The target is the putative mRNA interferase YoeB: MYTLYYTHDAKKDFKKIIKSNHKEICLQLLDLITQNPFQTPPPYKKLLGEHVGMYSRRINIQHRLFYEVDEKNKRIKILRMWNHYYDN

The starting nanobody, numbered sequentially along its chain, is: QWQLVESGGGLVQAGGSLRLSCTASGFKLSMYPMGWYRQTAGNEREWVAFIGLAGTTKYADSVKGRFTISRDNAKNTVYLQMNSLKPEDTAVYYCAAHGGDEDPDNPDGAYWGQGTPVTVSS

Computed backbone of the complex, before any changes:
């Protein structure tokens, strides 16, 4: 299994998510990627260009879960989970 | 400082039950997936159970139907209820947090307790 660590921005987003209607889906995605960050279904996007190395999963129409994967050390850096800043 | 402290281990007869506890200090358990592991002398740690942020639970095949992982966020504690214990369950049991700070001091990113020994006699 992988380990999660949150950026400062991701911790702020987490506080918003747990008070929102999207809590359950976001927590389920976090649990899913902890076990396998590349699990499909549900789908993920591998971002390109200036966000290369970043992955995106849909929480809803407005919000995305953005993360990076260190496969060697089995770590997942949680970048954001509020809004869709890095979508193409 | 993040700490995990396991308790509740001991000596028990085969077929008996124990409840292990793992209390966190310095962080909220509700932000991280949690797990229980066990280790016998000369062997690598073996995964036993997992509890996710959304309440998803998973178990190793060797303990399914006998062990139950749960959490109590008000007490900042994770539990392992162990029923129908067998001599093969004898090990040191470790609690682990599957996560850390945004700037972790630990390169593998996991935080471990010191362990609680469990001995199951026949």
């Amino acid at each position: 299994m992988y380990t999660l660590y949150y950026t400062h921005d991701a911790k702020k987003d987490f506080k918003k998510i747990i008070k929102s209607n999207h809590k359950e889906i976001c927590l389920q995605l976090l649990d899913l990627i902890t076990q396998n960050p590349f699990q499909t279904p549900p789908p993920y996007k591998k971002l390109l260009g200036e966000h290369v190395g970043m992955y995106s999963r849909r929480i809803n129409i407005q919000h995305r879960l953005f993360y990076e994967v260190d496969e060697k050390n089995k770590r997942i850096k949680i970048l954001r989970m509020w809004n869709h800043y890095y979508d193409n | 400082q993040w700490q995990l402290v396991e308790s509740g281990g001991g000596l028990v007869q085969a077929g008996g039950s124990l409840r292990l506890s793992c209390t966190a200090s310095g962080f909220k358990l509700s932000m991280y997936p949690m797990g229980w592991y066990r280790q016998t002398a000369g062997n690598e740690r073996e995964w036993v159970a997992f509890i996710g942020l959304a309440g998803t639970t998973k178990y190793a095949d060797s303990v399914k139907g006998r062990f139950t992982i749960s959490r109590d966020n008000a007490k900042n504690t994770v539990y392992l209820q162990m029923n129908s214990l067998k001599p093969e369950d004898t090990a040191v049991y470790y609690c682990a947090a599957h996560g850390g700070d945004e700037d972790p001091d630990n390169p593998d990113g996991a935080y471990w307790g010191q362990g609680t020994p469990v001995t199951v006699s026949s």

All structures, gains, losses and neutral effects described here are computed estimates, not measurements.

## T56S and H98D

What do T56S and H98D do to the starting nanobody?

The predicted effect is strongly negative, and no reliable complex emerges. Binder T56 only grazes target D31, whereas H98 in CDR3 rests against target M1 and T3 and pairs backbones with L4. Placing a charged aspartate there is the likelier cause, though neither change is tested alone.

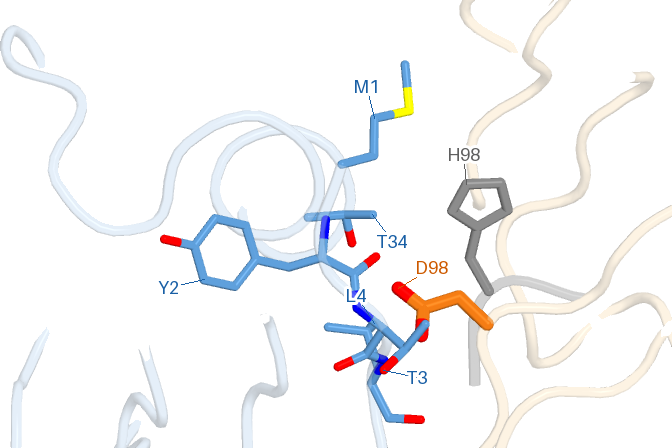
H98D overlaid on the earlier pose, with the old side chain gray, the new one orange and target residues, including M1, T3 and L4, blue. Throughout, dashed lines are the polar contacts of just the one model drawn; the text counts only contacts that most of the models share.

## M31I and A54T

How does the starting design respond to M31I with A54T?

It is expected to become a weaker binder. I31 keeps the backbone hydrogen bond to target Y6 and the contact with F14, but loses methionine's packing against Y6. That loss may outweigh the hydrogen bond T54 adds to target D31.

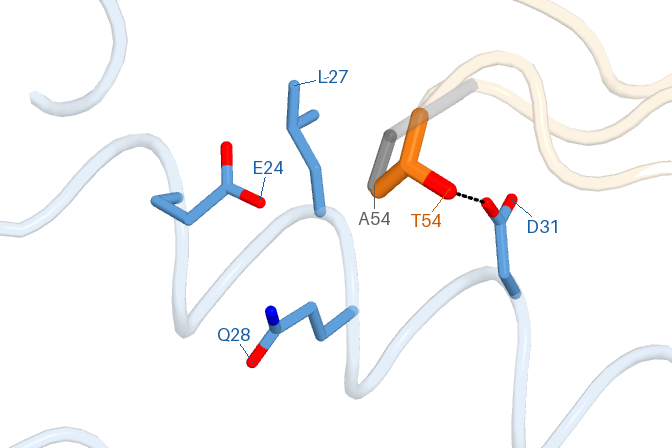
A54T beside target L27, Q28 and D31.

## A54V and G100K

What about A54V with G100K instead?

The predicted effect is neutral, and neither is kept. V54 makes alanine's contacts. K100 retains the backbone bond to target L4 and reaches T3 and R75, but repulsion from R75 may offset the added contact.

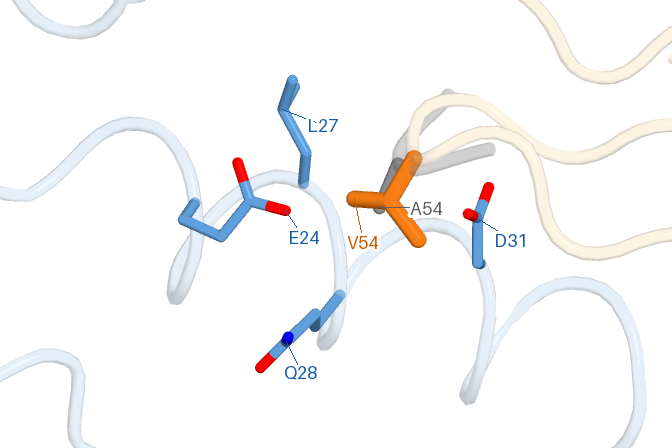
A54V near target L27, Q28 and D31.

## G52L and N106I

What happens when the starting design takes G52L and N106I?

The predicted effect is positive, making this the best design so far. Glycine at binder position 52 hardly reaches the target, while leucine lies against its helical residues D31 and Q35. I106 makes no lasting contact, so the added helix coverage is a plausible explanation, though it is not isolated.

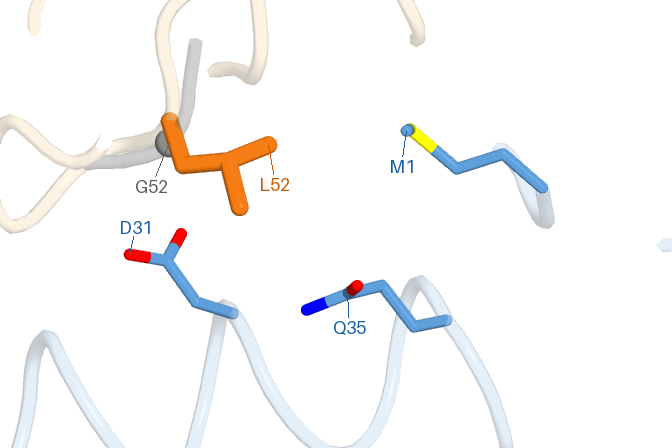
G52L with target M1, D31 and Q35.

## P104S and A110I

Does adding P104S and A110I make a difference?

This design is expected to be a stronger binder, and both changes carry forward. Neither position engages the target much before or after, but binder G100 and E102 gain backbone hydrogen bonds to target Y6. The changes may act indirectly, by letting CDR3 settle along the target strand.

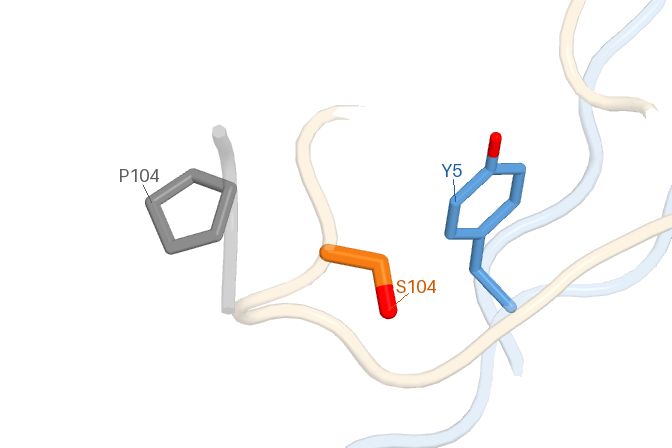
P104S near target Y5, with the old binder overlaid on the new pose.

## Y32L and P33Y

How do Y32L and P33Y in CDR1 fare?

Predicted binding is about level with the best design so far, which stays. L32 touches target Y6 as tyrosine does. Y33 trades proline's contact with target L4 for M1, Y2 and T34, including a hydrogen bond to the Y2 backbone, apparently an even exchange.

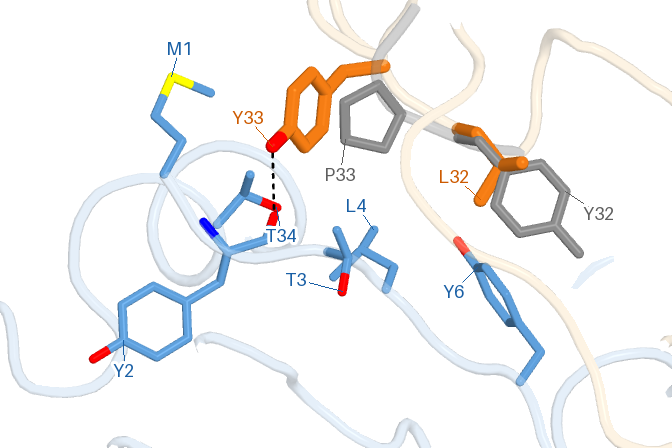
P33Y and Y32L among target M1, Y2, L4, Y6 and T34.

## L52R and S104N

What follows from L52R and S104N?

The predicted effect is neutral, so neither is adopted. R52 still covers target D31 and Q35, though not M1, and binder K58 loses its hydrogen bond to Q35. N104 has no stable partner. A positive charge beside target D31 brings no evident advantage.

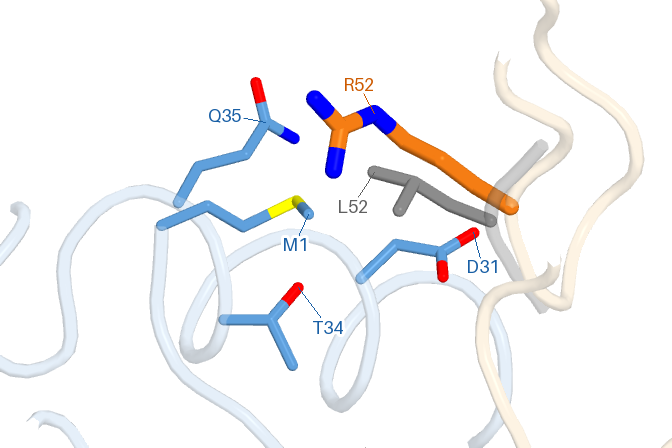
L52R beside target M1, D31 and Q35.

## M31L and L52Y

Do M31L and L52Y shift the prediction?

Expected binding is much the same, and the pair is set aside. L31 holds on to target Y6 and F14 while giving up K11. Y52 meets target M1, D31 and Q35 just as leucine does, suggesting that several large side chains can cover this patch.

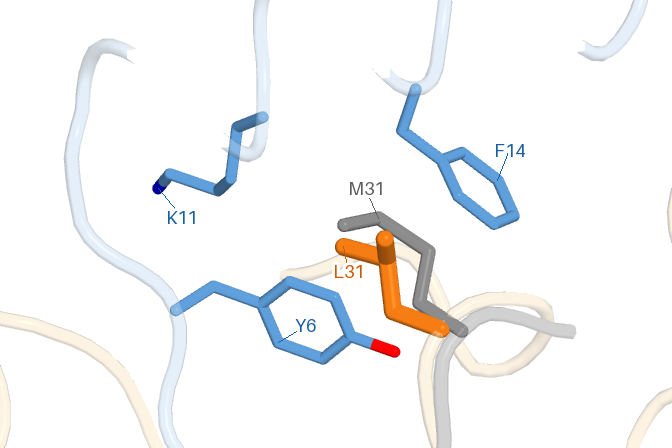
M31L with target Y6, K11 and F14.

## G99P and G100D

What if two CDR3 glycines are replaced, through G99P and G100D?

A far weaker binder is expected, with no dependable placement on the target. In the best design so far, G99 skims the target strand and G100 pairs backbones with its L4 and Y6. Proline restricts the backbone and aspartate adds charge, so either could upset that pairing.

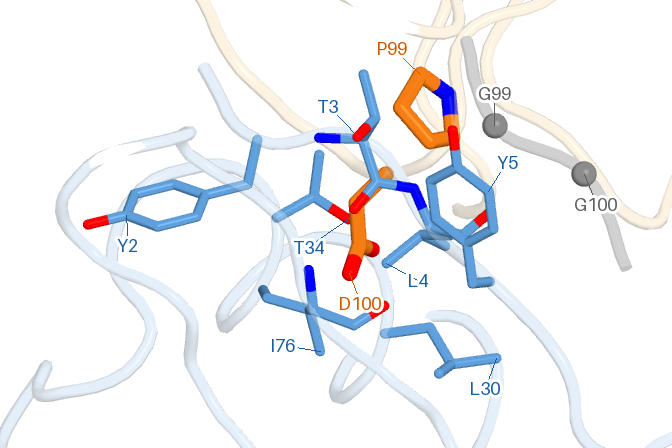
G100D and G99P overlaid on the earlier pose, near target T3, L4 and Y5.

## Y32L and I106L

How does Y32L behave when paired with I106L?

The predicted effect is neutral, and the best design so far stands. L32 keeps the contact with target Y6 and adds L4, so an aromatic ring seems unnecessary here. Binder position 106 contributes little contact with either side chain.

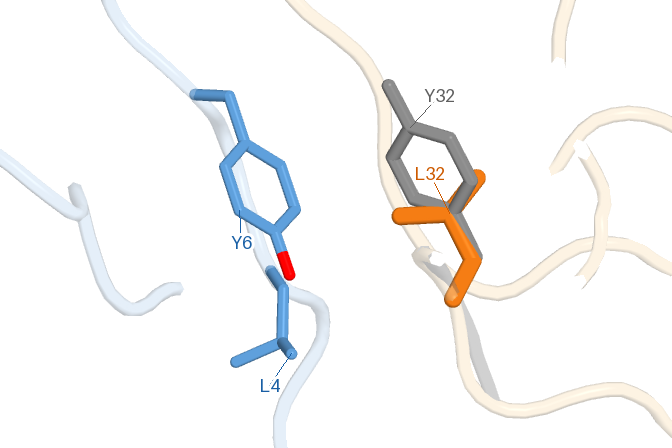
Y32L next to target L4 and Y6.

## F50L and L52D

What comes of F50L and L52D in CDR2?

The predicted effect is sharply negative, and the binding arrangement becomes uncertain. Before the changes, both residues touch target M1, and L52 also covers D31 and Q35. Aspartate would put a negative charge beside target D31, a likely source of repulsion, although losing the F50 ring may also matter.

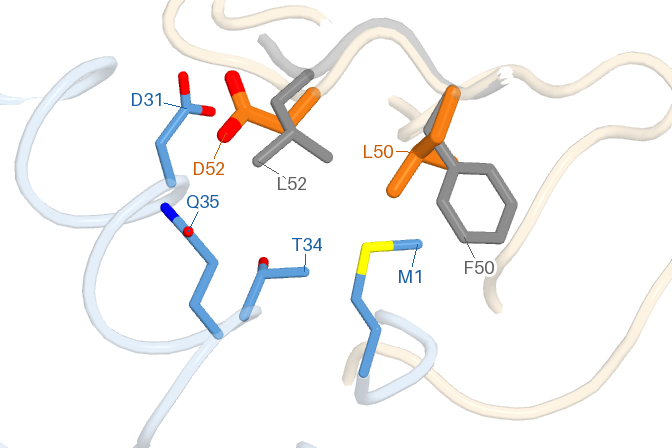
L52D and F50L overlaid on the earlier pose, by target M1, D31 and Q35.

## P33T and G99S

How do two small polar residues, from P33T and G99S, affect the design?

It is expected to be a much weaker binder. T33 contacts target M1 in place of L4. S99 hydrogen-bonds to the L4 backbone, but binder H98 loses its own backbone bond there, so the new bond may come at the expense of strand pairing.

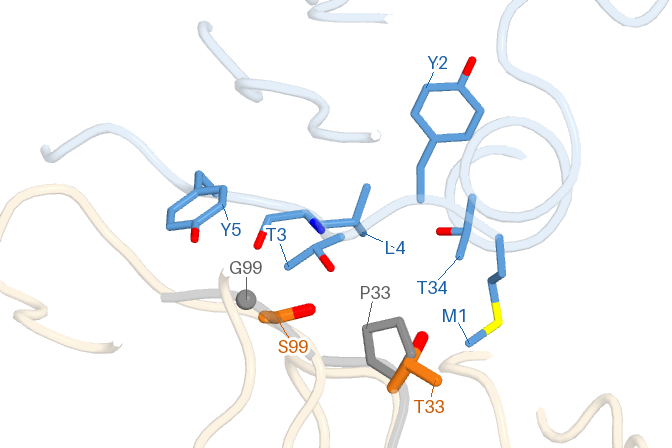
G99S and P33T around target M1, T3 and L4.

## F50R and A54L

Where do F50R and A54L leave the design?

Predicted binding is essentially unchanged, and neither carries forward. R50 still leans on target M1, and L54 extends to target E24 while keeping alanine's contacts. Losses nearby, including the bond from binder K58 to target Q35, may cancel any gain.

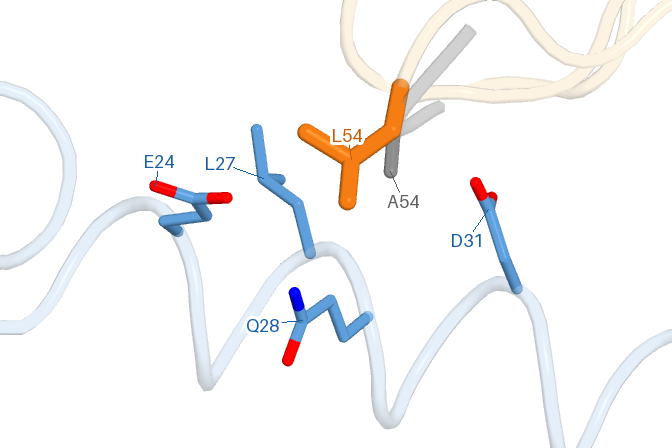
A54L alongside target E24, L27, Q28 and D31.

## L52I and G99K

What is the effect of L52I with G99K?

It is predicted to be strongly negative. I52 preserves leucine's contacts, while K99 hardly engages the target. Binder G100 loses its backbone bond to target Y6, and D101 its salt bridge to target K11. Together with the proline and serine designs, this suggests that CDR3 needs glycine at 99.

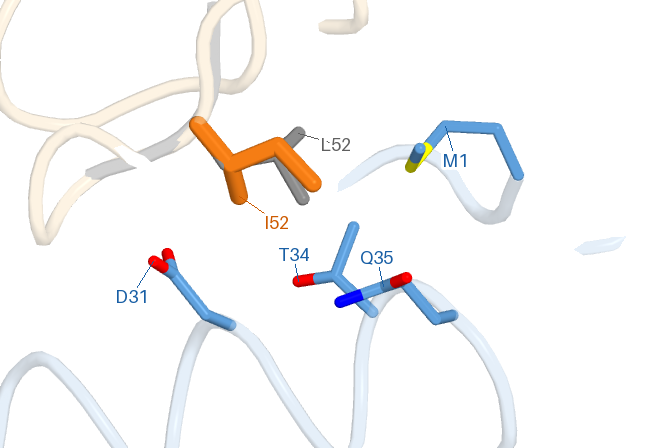
L52I near target M1, D31 and Q35.

## L53F and G109A

How does the added bulk of L53F and G109A play out?

This design is expected to be a far weaker binder and cannot be placed reliably. Binder L53 nestles among target L4, L27 and L30, where phenylalanine may not fit. Binder G109 lies near target T3, Y5 and R75, so crowding there is also possible.

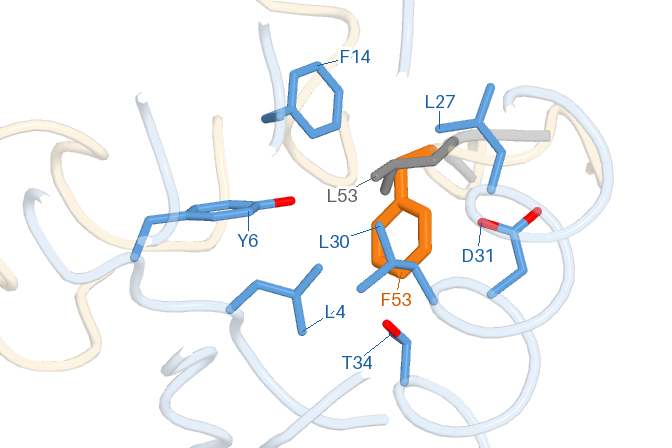
L53F overlaid on the earlier pose, among target L4, L27 and L30.

## L53N and A54K

And what if L53N accompanies A54K?

The predicted effect is strongly negative, with no convincing complex to inspect. Polar asparagine is probably a poor match for the target leucines around binder L53. Position 54 accepts larger residues in other designs, although lysine could still contribute.

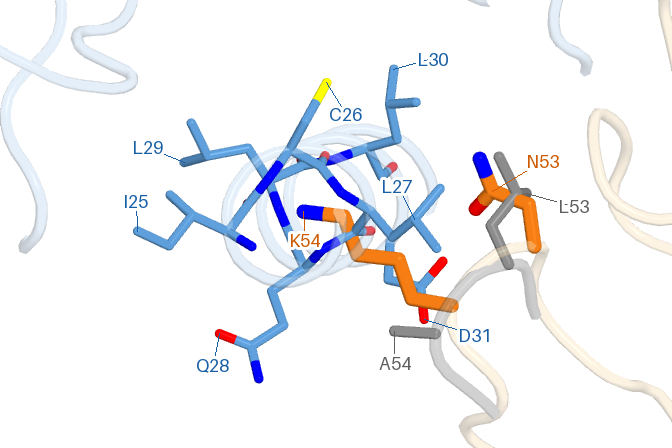
L53N and A54K overlaid on the earlier pose, beside target L27, Q28, L30 and D31.

## A54H and E102H

What do two histidines, A54H and E102H, bring?

Their predicted effect is neutral, and they are not retained. H54 adds a hydrogen bond to target E24 without evident benefit. H102 keeps the backbone bond to target Y6 and the contact with T7, neither of which seems to require glutamate.

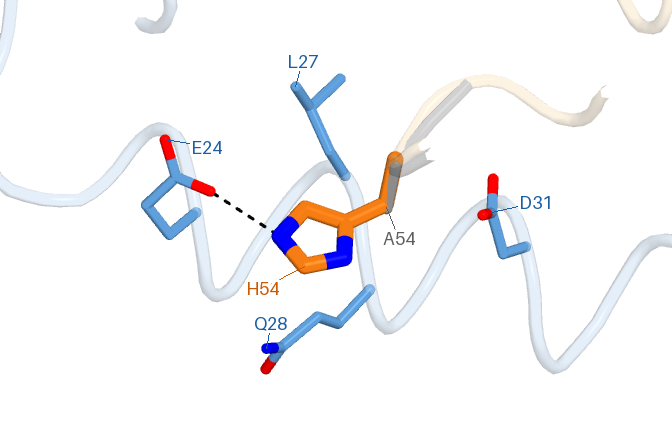
A54H with target E24, L27, Q28 and D31.

## K28S and S30A

How does shortening two CDR1 side chains, with K28S and S30A, turn out?

A stronger binder is expected, and both changes are kept. Before and after, binder position 28 has no lasting target contact and position 30 only brushes target F14. Elsewhere, binder D101 and E102 gain contacts with target Y6 and Y5 respectively, and D103 hydrogen-bonds to target H8. Contacts at the changed positions do not explain the result.

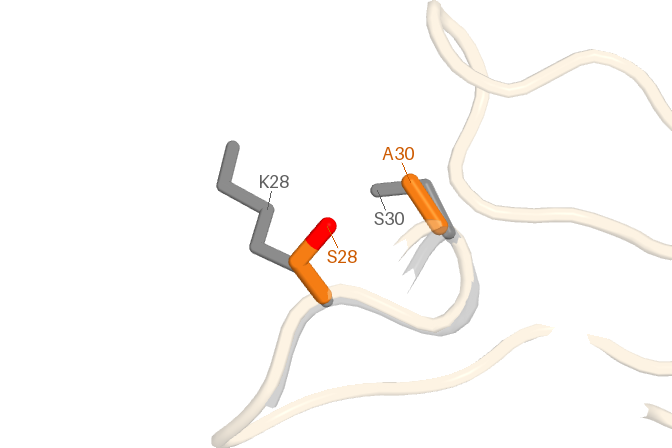
S30A and K28S, with no target residue close enough to draw.

## The overall picture

Which design comes out on top?

The one combining K28S, S30A, G52L, P104S, N106I and A110I is expected to be a far stronger binder than the start: QWQLVESGGGLVQAGGSLRLSCTASGFSLAMYPMGWYRQTAGNEREWVAFILLAGTTKYADSVKGRFTISRDNAKNTVYLQMNSLKPEDTAVYYCAAHGGDEDSDIPDGIYWGQGTPVTVSS

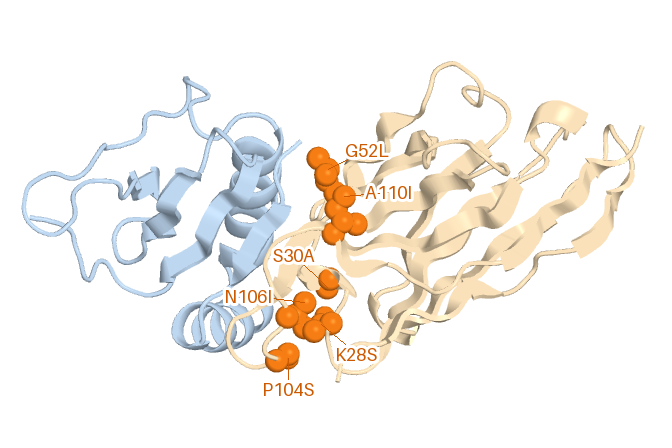
The final complex, with the target pale blue, the binder pale orange and side chains that differ from the start as orange spheres.

What does YoeB want from a binder?

The predictions favor a CDR3 that pairs with target L4 and Y6 through the backbones of binder residues 98, 100 and 102, with glycine at 99. Acidic binder D101 and D103 meet target K11, while methionine or leucine at 31 covers target Y6 and F14.

Against the target helix, they favor leucine at binder position 53 and a large side chain at 52, with more freedom at 54. They argue against aspartate at 52 or 98 and against replacing G99 or L53, though each warning is inferred from paired changes.